Student: Which surface of the target does this 93-residue minibinder cover? The target is a bacterial Activator of Hsp90 ATPase homologue 1/2-like C-terminal domain-containing protein.

Target sequence: MKKSPAENKTGGISDQAVKKATGKSWEEWIATLDKAGTNRMNHTQIAAYLYEKQKLSGWWAQMVAVGYEQARGLRKPHERPDGYEIGVSRVVNVSLATLFKSWGDEKQRAKWLKTRDLEVKKATANKSMRITWSDKKTSLEVNFYQKGKGKAQVVVQHAKLKDSKEADKMKVYWAKTLDGLKAQLEK

Starting binder: SEDEEQEELVDLAVEMRQGTRYLGPFLKGLILSTPPKERPELIKEEKKLLKHAQASIKEVAAKATSEAGKDSFRKVEEALEDVMRMVDELEAQ

Modelled complex:
């Protein structure tokens, strides 16, 4: 059976993020660490090597070490994470109140979001919404920010996703969906 | 552009928060699976690395100028503080 990236999970960090921040993809880091013989090291030793010899920032040294151990099946977390989380945001050239209403008002939401069976658990006007997604298993935290006159930003965090494959799918879904929202509102 | 950079910083912070929250269980498993006589030195070394991680988070966070970015990075810092607290608690056992 071939290994999939989802089964050798990298701590919820995308290949795009690690490559941009460190100059190497996950595959490249895994190969680099294999070549350095770090498969016999514990987590702390791997992170120290990455920080001291590979000159990664402190935070990235920790994340690359976790991702390597996960990809090589060297160590499992003590407790499973409470699912995966992704985030997507967009700046929209409308007022904060208009942007919030596009999410909070069911009729307005229907104009850009096809999913009908979501449940709004809590809403704080012009600030946030917590939503149980239509799958009744995952959740959204939606935050709204003033970005200037006639300009606002929405940040969607979709949490409790079951694996990295679903996380990747939902990141693409929200990017497209928020582009649609932006286009709808900026007509 | 600056708007695209600030949007990318928000995206990065969300991923960093998730990764940081994932780090805790890995470290807990490492510490608890380490023989007790070896734990003090392991924890000492991991605390040094966690302080470097904290400093690097603050460095990236300083680039955020939007309120969304600042709020997102505050959540990353809080997540790392939770990891450091968990390590302190295990040390006390």

Tutor: It spans the target's strands around V91 and V155, the loop around H78, and the helices carrying T44 and W59. Every structure and binding effect here, however plausible, is computed rather than measured.

Student: Should I worry that D71N might wreck binding?

Tutor: No, predicted binding is about the same. In binder helix 3, asparagine still touches target Y145 but loses aspartate's hydrogen bond to it, so that bond seems dispensable.

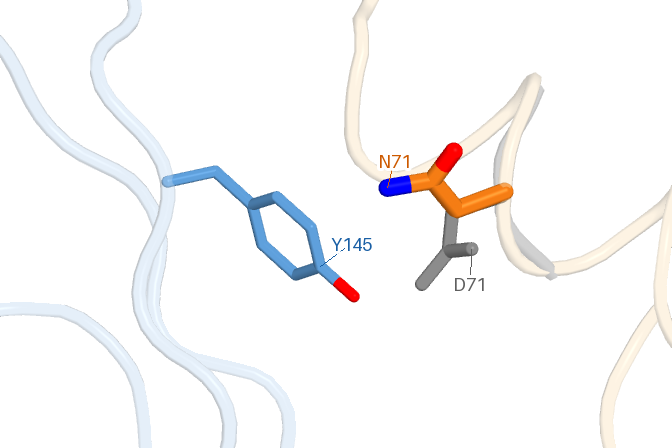
D71N beside target Y145, with the old side chain gray, the new one orange and target residues blue. Here and below, any dashes link polar atoms that lie close in one sampled model; the discussion ignores those that don't recur across predictions.

Student: Would ordering L12A with Q18M give me a better binder?

Tutor: No, an equivalent one is predicted. Both lie in binder helix 1. Position 12 has no lasting target contact either way, while methionine at 18 trades target Y84 for G12 and E85.

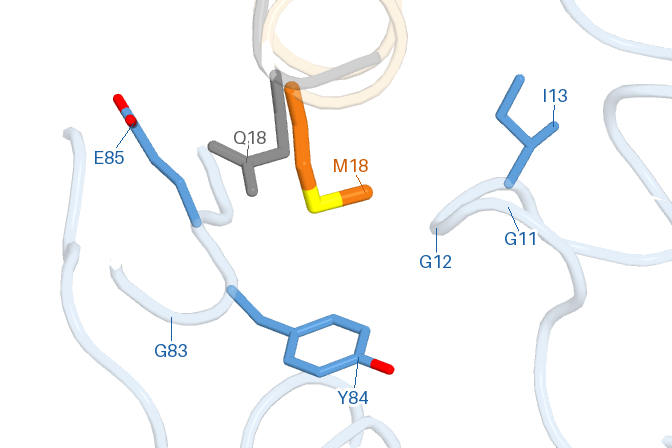
Q18M near target G12, Y84 and E85.

Student: What does L42A do to affinity?

Tutor: Nothing meaningful in the prediction. Shortening this helix 2 leucine removes its contact with target T44, while binder Q18 and Y22 gain contacts elsewhere. We keep the starting design.

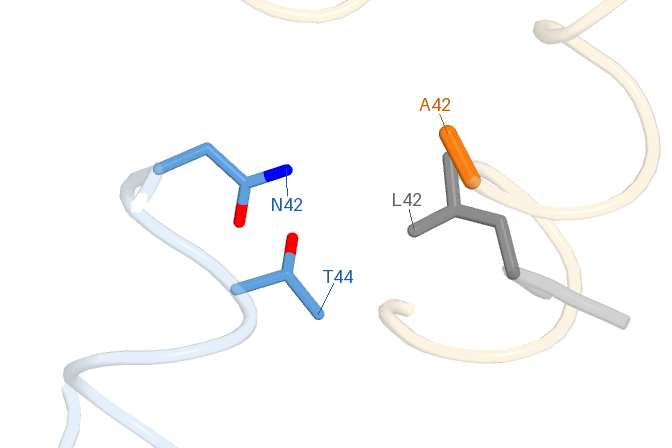
L42A near target N42 and T44.

Student: Could V14Y with L30F damage binding?

Tutor: No, they are predicted to enhance it, and both enter the working design. In helix 1, tyrosine keeps valine's contacts with target G87 and Q157, adds I86 and V155, and hydrogen-bonds to Q157. Phenylalanine settles against target N42, H43, T44 and R75, which leucine only grazes. The larger rings plausibly fill spare room, but neither gets sole credit.

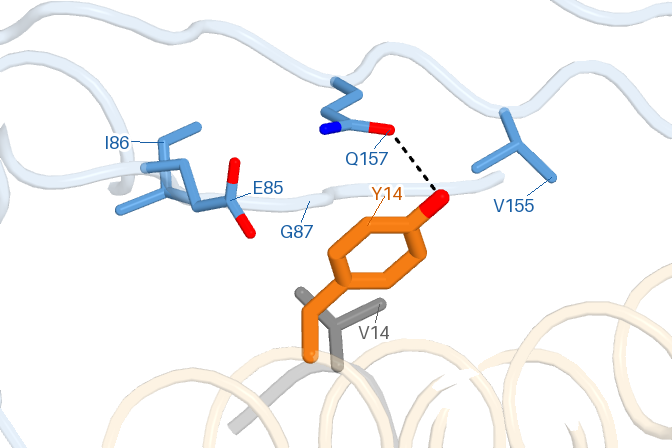
V14Y beside target I86, G87, V155 and Q157.

Student: Would adding A55K make a better binder?

Tutor: No, a comparable one is expected. Neither alanine nor lysine at this helix 2 position holds any contact with the target, so the charge has no evident partner.

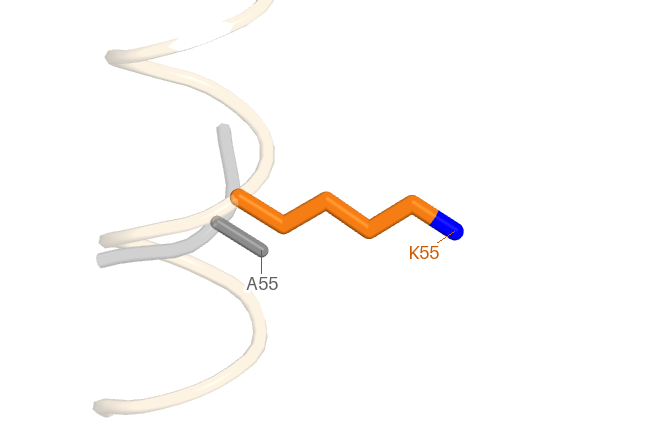
A55K, with no target residue close enough to draw.

Student: How does I57M affect affinity?

Tutor: Predicted affinity holds steady. Isoleucine in helix 2 rests against target W59, whereas methionine only brushes it. Other binder residues also surround W59, which may cushion the loss.

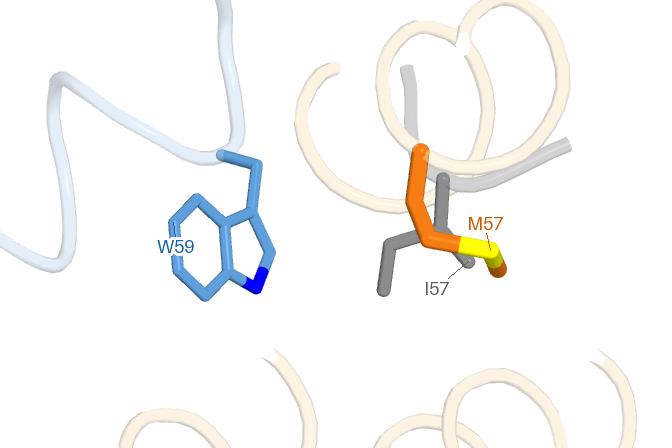
I57M beside target W59.

Student: Is combining Y22L, F26I and L27M a risk to binding?

Tutor: No, modelled binding hardly moves. Along helix 1, leucine at 22 keeps target G11 and V66 but loses P77, P81 and the Q70 hydrogen bond. Isoleucine at 26 exchanges H43 and E69 for K76 and P77, and methionine at 27 loosens against H43. This patch seems to accept varied hydrophobic shapes.

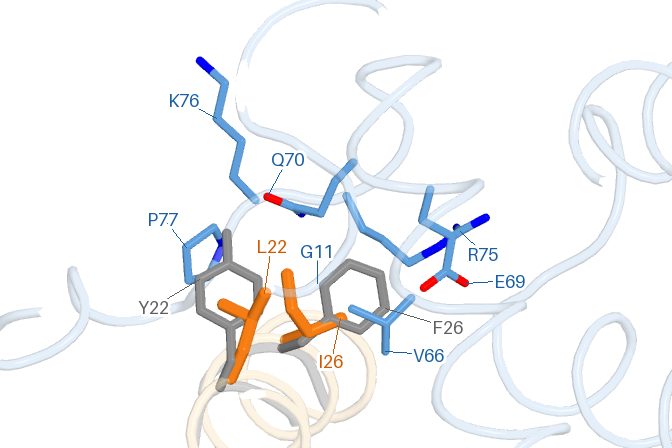
F26I and Y22L near target G11, V66, Q70, R75 and P77.

Student: Would D3L, Y14H and S66Y together be a better order?

Tutor: No, a worse binder is predicted. Leucine at 3, early in helix 1, loses aspartate's salt bridges to target K147 and K151. Histidine at 14 loses V155 and the Q157 hydrogen bond. Tyrosine at loop position 66 replaces a hydrogen bond to Q153 with a K147 contact. Any of these could contribute.

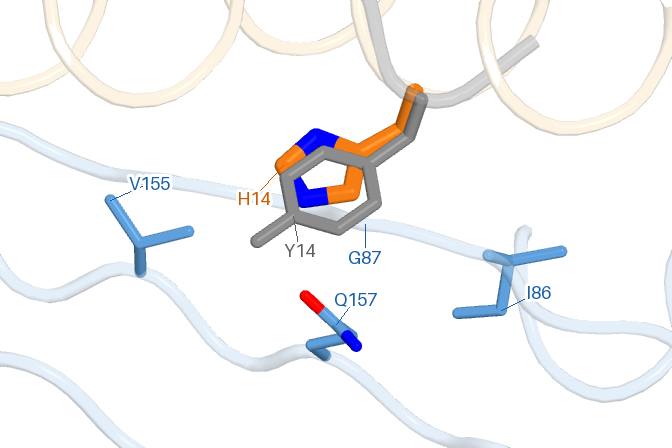
Y14H beside target I86, G87, V155 and Q157.

Student: What happens to affinity with Q6E?

Tutor: Predicted affinity rises, so E6 joins the working design. In helix 1, glutamine only skims target Q153, and glutamate skims Q153 and K147. Such faint contacts explain little, though a negative charge may suit the nearby lysine.

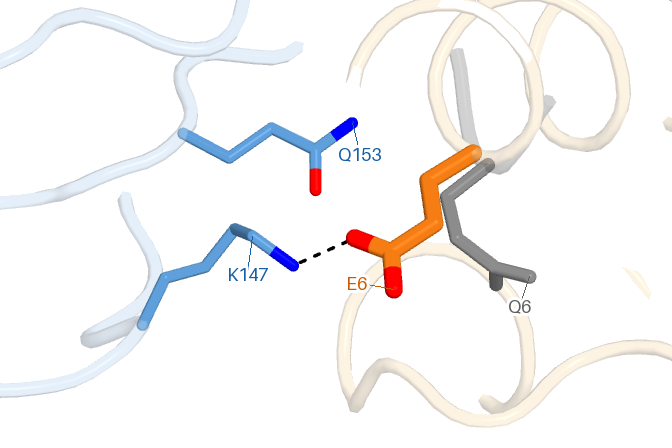
Q6E near target K147 and Q153.

Student: Should I be wary of M16V, Q18F and A68Y together?

Tutor: Yes, binding is predicted to worsen greatly. Valine at 16 still meets target W59. Phenylalanine at 18 loses the hydrogen bond to G11's backbone and lies against G12, P81, G83 and Y84. Tyrosine at 68, in helix 3, keeps Y145 but trades Q153 for V155, which binder V10 stops touching. Crowding by that tyrosine is possible, but untested alone.

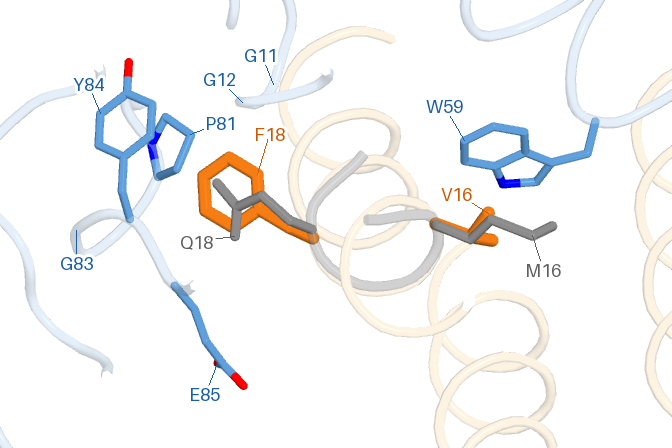
Q18F and M16V near target G11, G12, W59, P81 and Y84.

Student: Would Q18D with E45F buy me a better binder?

Tutor: No, the prediction is level. Aspartate at 18 hydrogen-bonds to the backbones of target G12 and E85 instead of G11. In helix 2, phenylalanine lies against target T44 and A48, where glutamate just grazes T44. Added contact brings no clear net benefit.

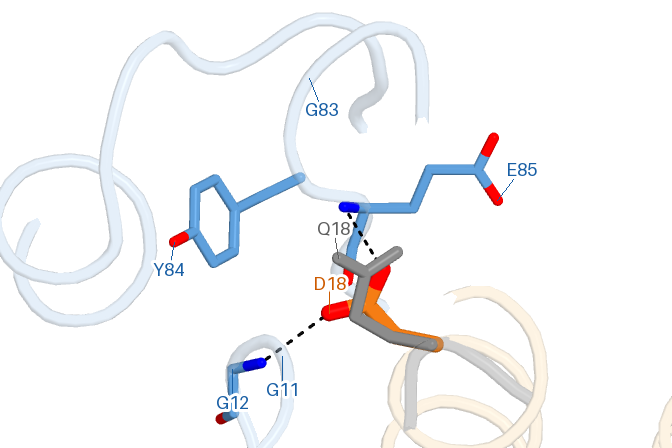
Q18D near target G11, G12, Y84 and E85.

Student: What do V10I, Q18F and E67S do to affinity?

Tutor: Nothing appreciable is predicted. Isoleucine keeps valine's contacts with target S89 and V155, and serine in helix 3 sits more firmly against Y145. Phenylalanine again loses the G11 hydrogen bond while touching G11, Y84 and E85, so Q18F alone seems unlikely to explain the earlier large drop.

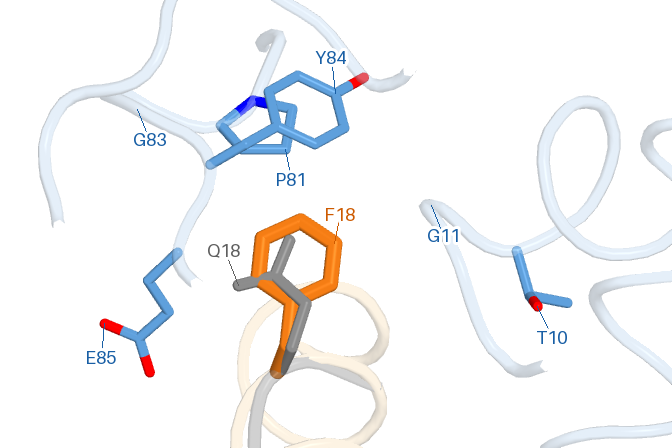
Q18F beside target G11, Y84 and E85.

Student: Might D3Y hurt binding?

Tutor: Yes, it is predicted to weaken it. Tyrosine keeps the contact with target V91 and touches K147 and K151, but cannot form aspartate's salt bridge to K151. These lysines apparently prefer an opposite charge to extra bulk.

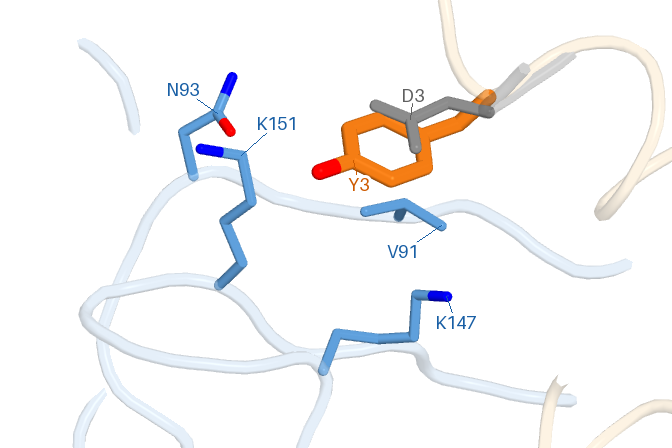
D3Y near target V91, K147 and K151.

Student: Would ordering D3W with F30Y improve on the working design?

Tutor: No, a much worse binder is predicted. Tryptophan touches target V91 but forfeits the K151 salt bridge. Tyrosine at 30 stays against N42, H43 and R75 and adds hydrogen bonds to N42 and T44. The lost charge fits the other position 3 results, though this pair cannot separate the causes.

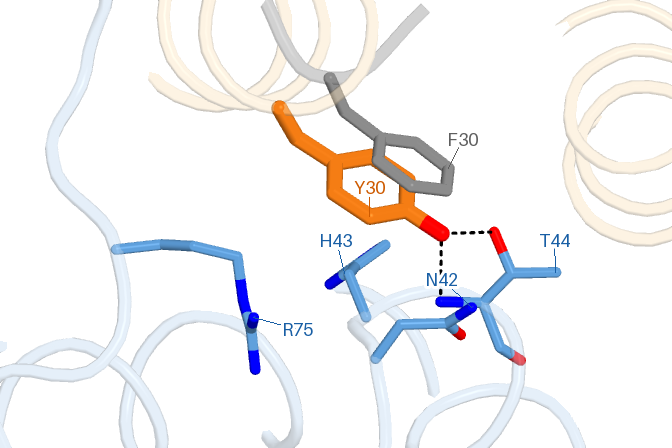
F30Y beside target N42, H43, T44 and R75.

Student: How do D11E, Y14V and P25K change affinity?

Tutor: They raise predicted affinity, and all enter the working design. In helix 1, the longer glutamate keeps the hydrogen bond to target S89's backbone, reaches V88 and forms salt bridges with R90 and K171. Valine returns at 14, retaining G87 and Q157 and trading I86 and V155 for E85. Lysine at 25 preserves the backbone bond to H78 and touches E79 instead of P81. The salt bridges are an appealing explanation, but D11E is not isolated.

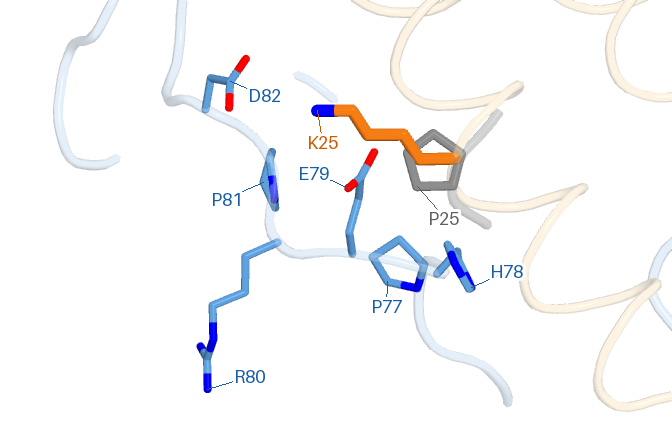
P25K near target H78, E79 and P81.

Student: Should F30Y on its own worry me?

Tutor: No, predicted binding stays about level. The ring keeps target N42, H43 and R75, and hydrogen bonds to N42 and T44 appear without net gain. That points to D3W in the earlier pair, although the working design has since changed.

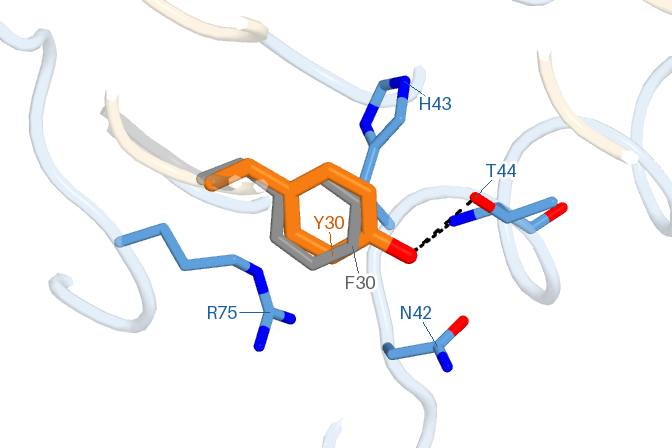
F30Y near target N42, H43, T44 and R75.

Student: Would Y22F give me a better binder?

Tutor: No, an equivalent one is expected. Removing the hydroxyl costs the hydrogen bond to target Q70, but the ring retains V66, Q70, P77 and P81 and adds K9, T10 and G11. Hydrophobic contact seems sufficient here.

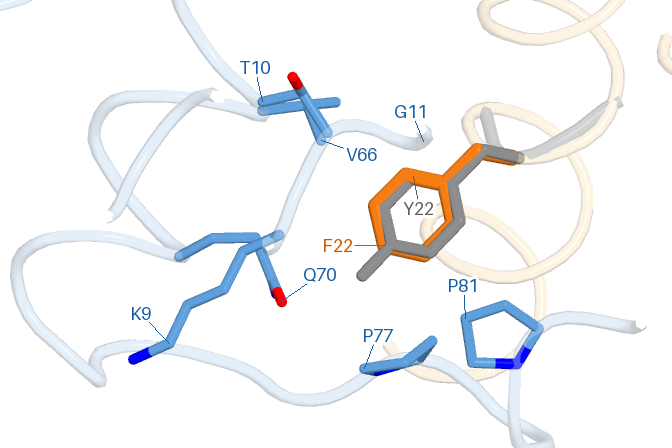
Y22F near target G11, V66, Q70, P77 and P81.

Student: What do F26M and I57H do to affinity?

Tutor: Little, by prediction. Methionine keeps target V66 and R75, exchanging H43 and E69 for K76 and P77. Histidine loses isoleucine's contact with W59, which binder L80 now touches, perhaps compensating.

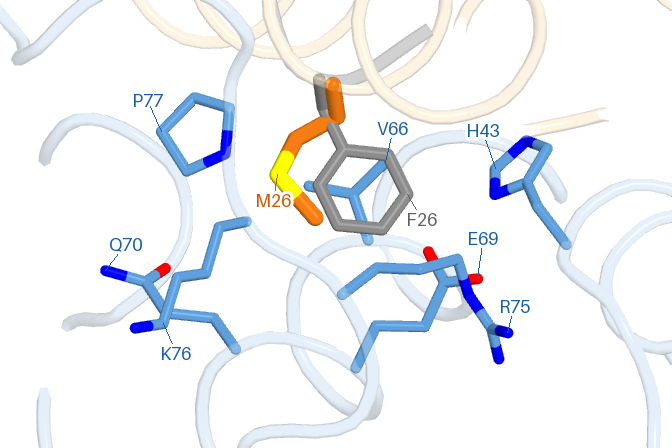
F26M near target H43, V66, R75 and P77.

Student: Which design is best overall?

Tutor: The one carrying Q6E, D11E, P25K and L30F, with V14 restored. It is predicted to bind far better than the start, with a confidently modelled interface.

Final binder: SEDEEEEELVELAVEMRQGTRYLGKFLKGFILSTPPKERPELIKEEKKLLKHAQASIKEVAAKATSEAGKDSFRKVEEALEDVMRMVDELEAQ

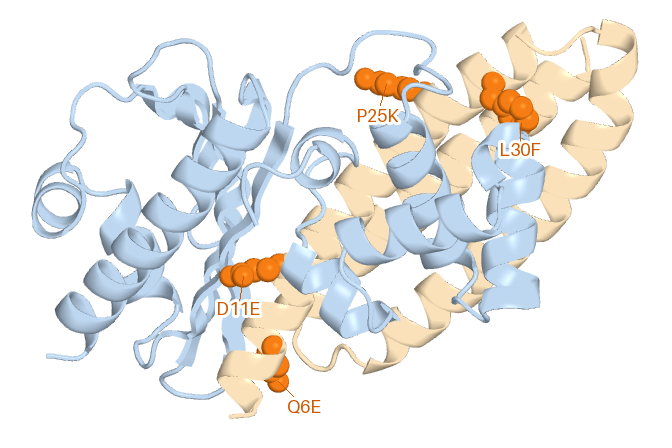
The final complex, with the target pale blue, the binder pale orange and side chains differing from the start as orange spheres.

Student: What does this target want from a binder?

Tutor: The predictions favor acidic residues along binder helix 1: D3 facing target K147 and K151, E6 near K147 and, less certainly, E11 reaching R90 and K171. They favor an aromatic ring at 30 against target N42, H43 and R75, though its benefit is never isolated, and hydrophobic side chains at 22 and 26 over target V66, where shape is flexible.

The best design also retains binder M16, T20, A53 and S56 around target W59, and E46 bonded to target T44 and Q62, though most of these go untested. Binder positions 18, 42, 55 and 57 appear tolerant. Avoid replacing D3 with a hydrophobic or aromatic residue, and be cautious with M16V and A68Y, which appear only in a design predicted to bind far worse.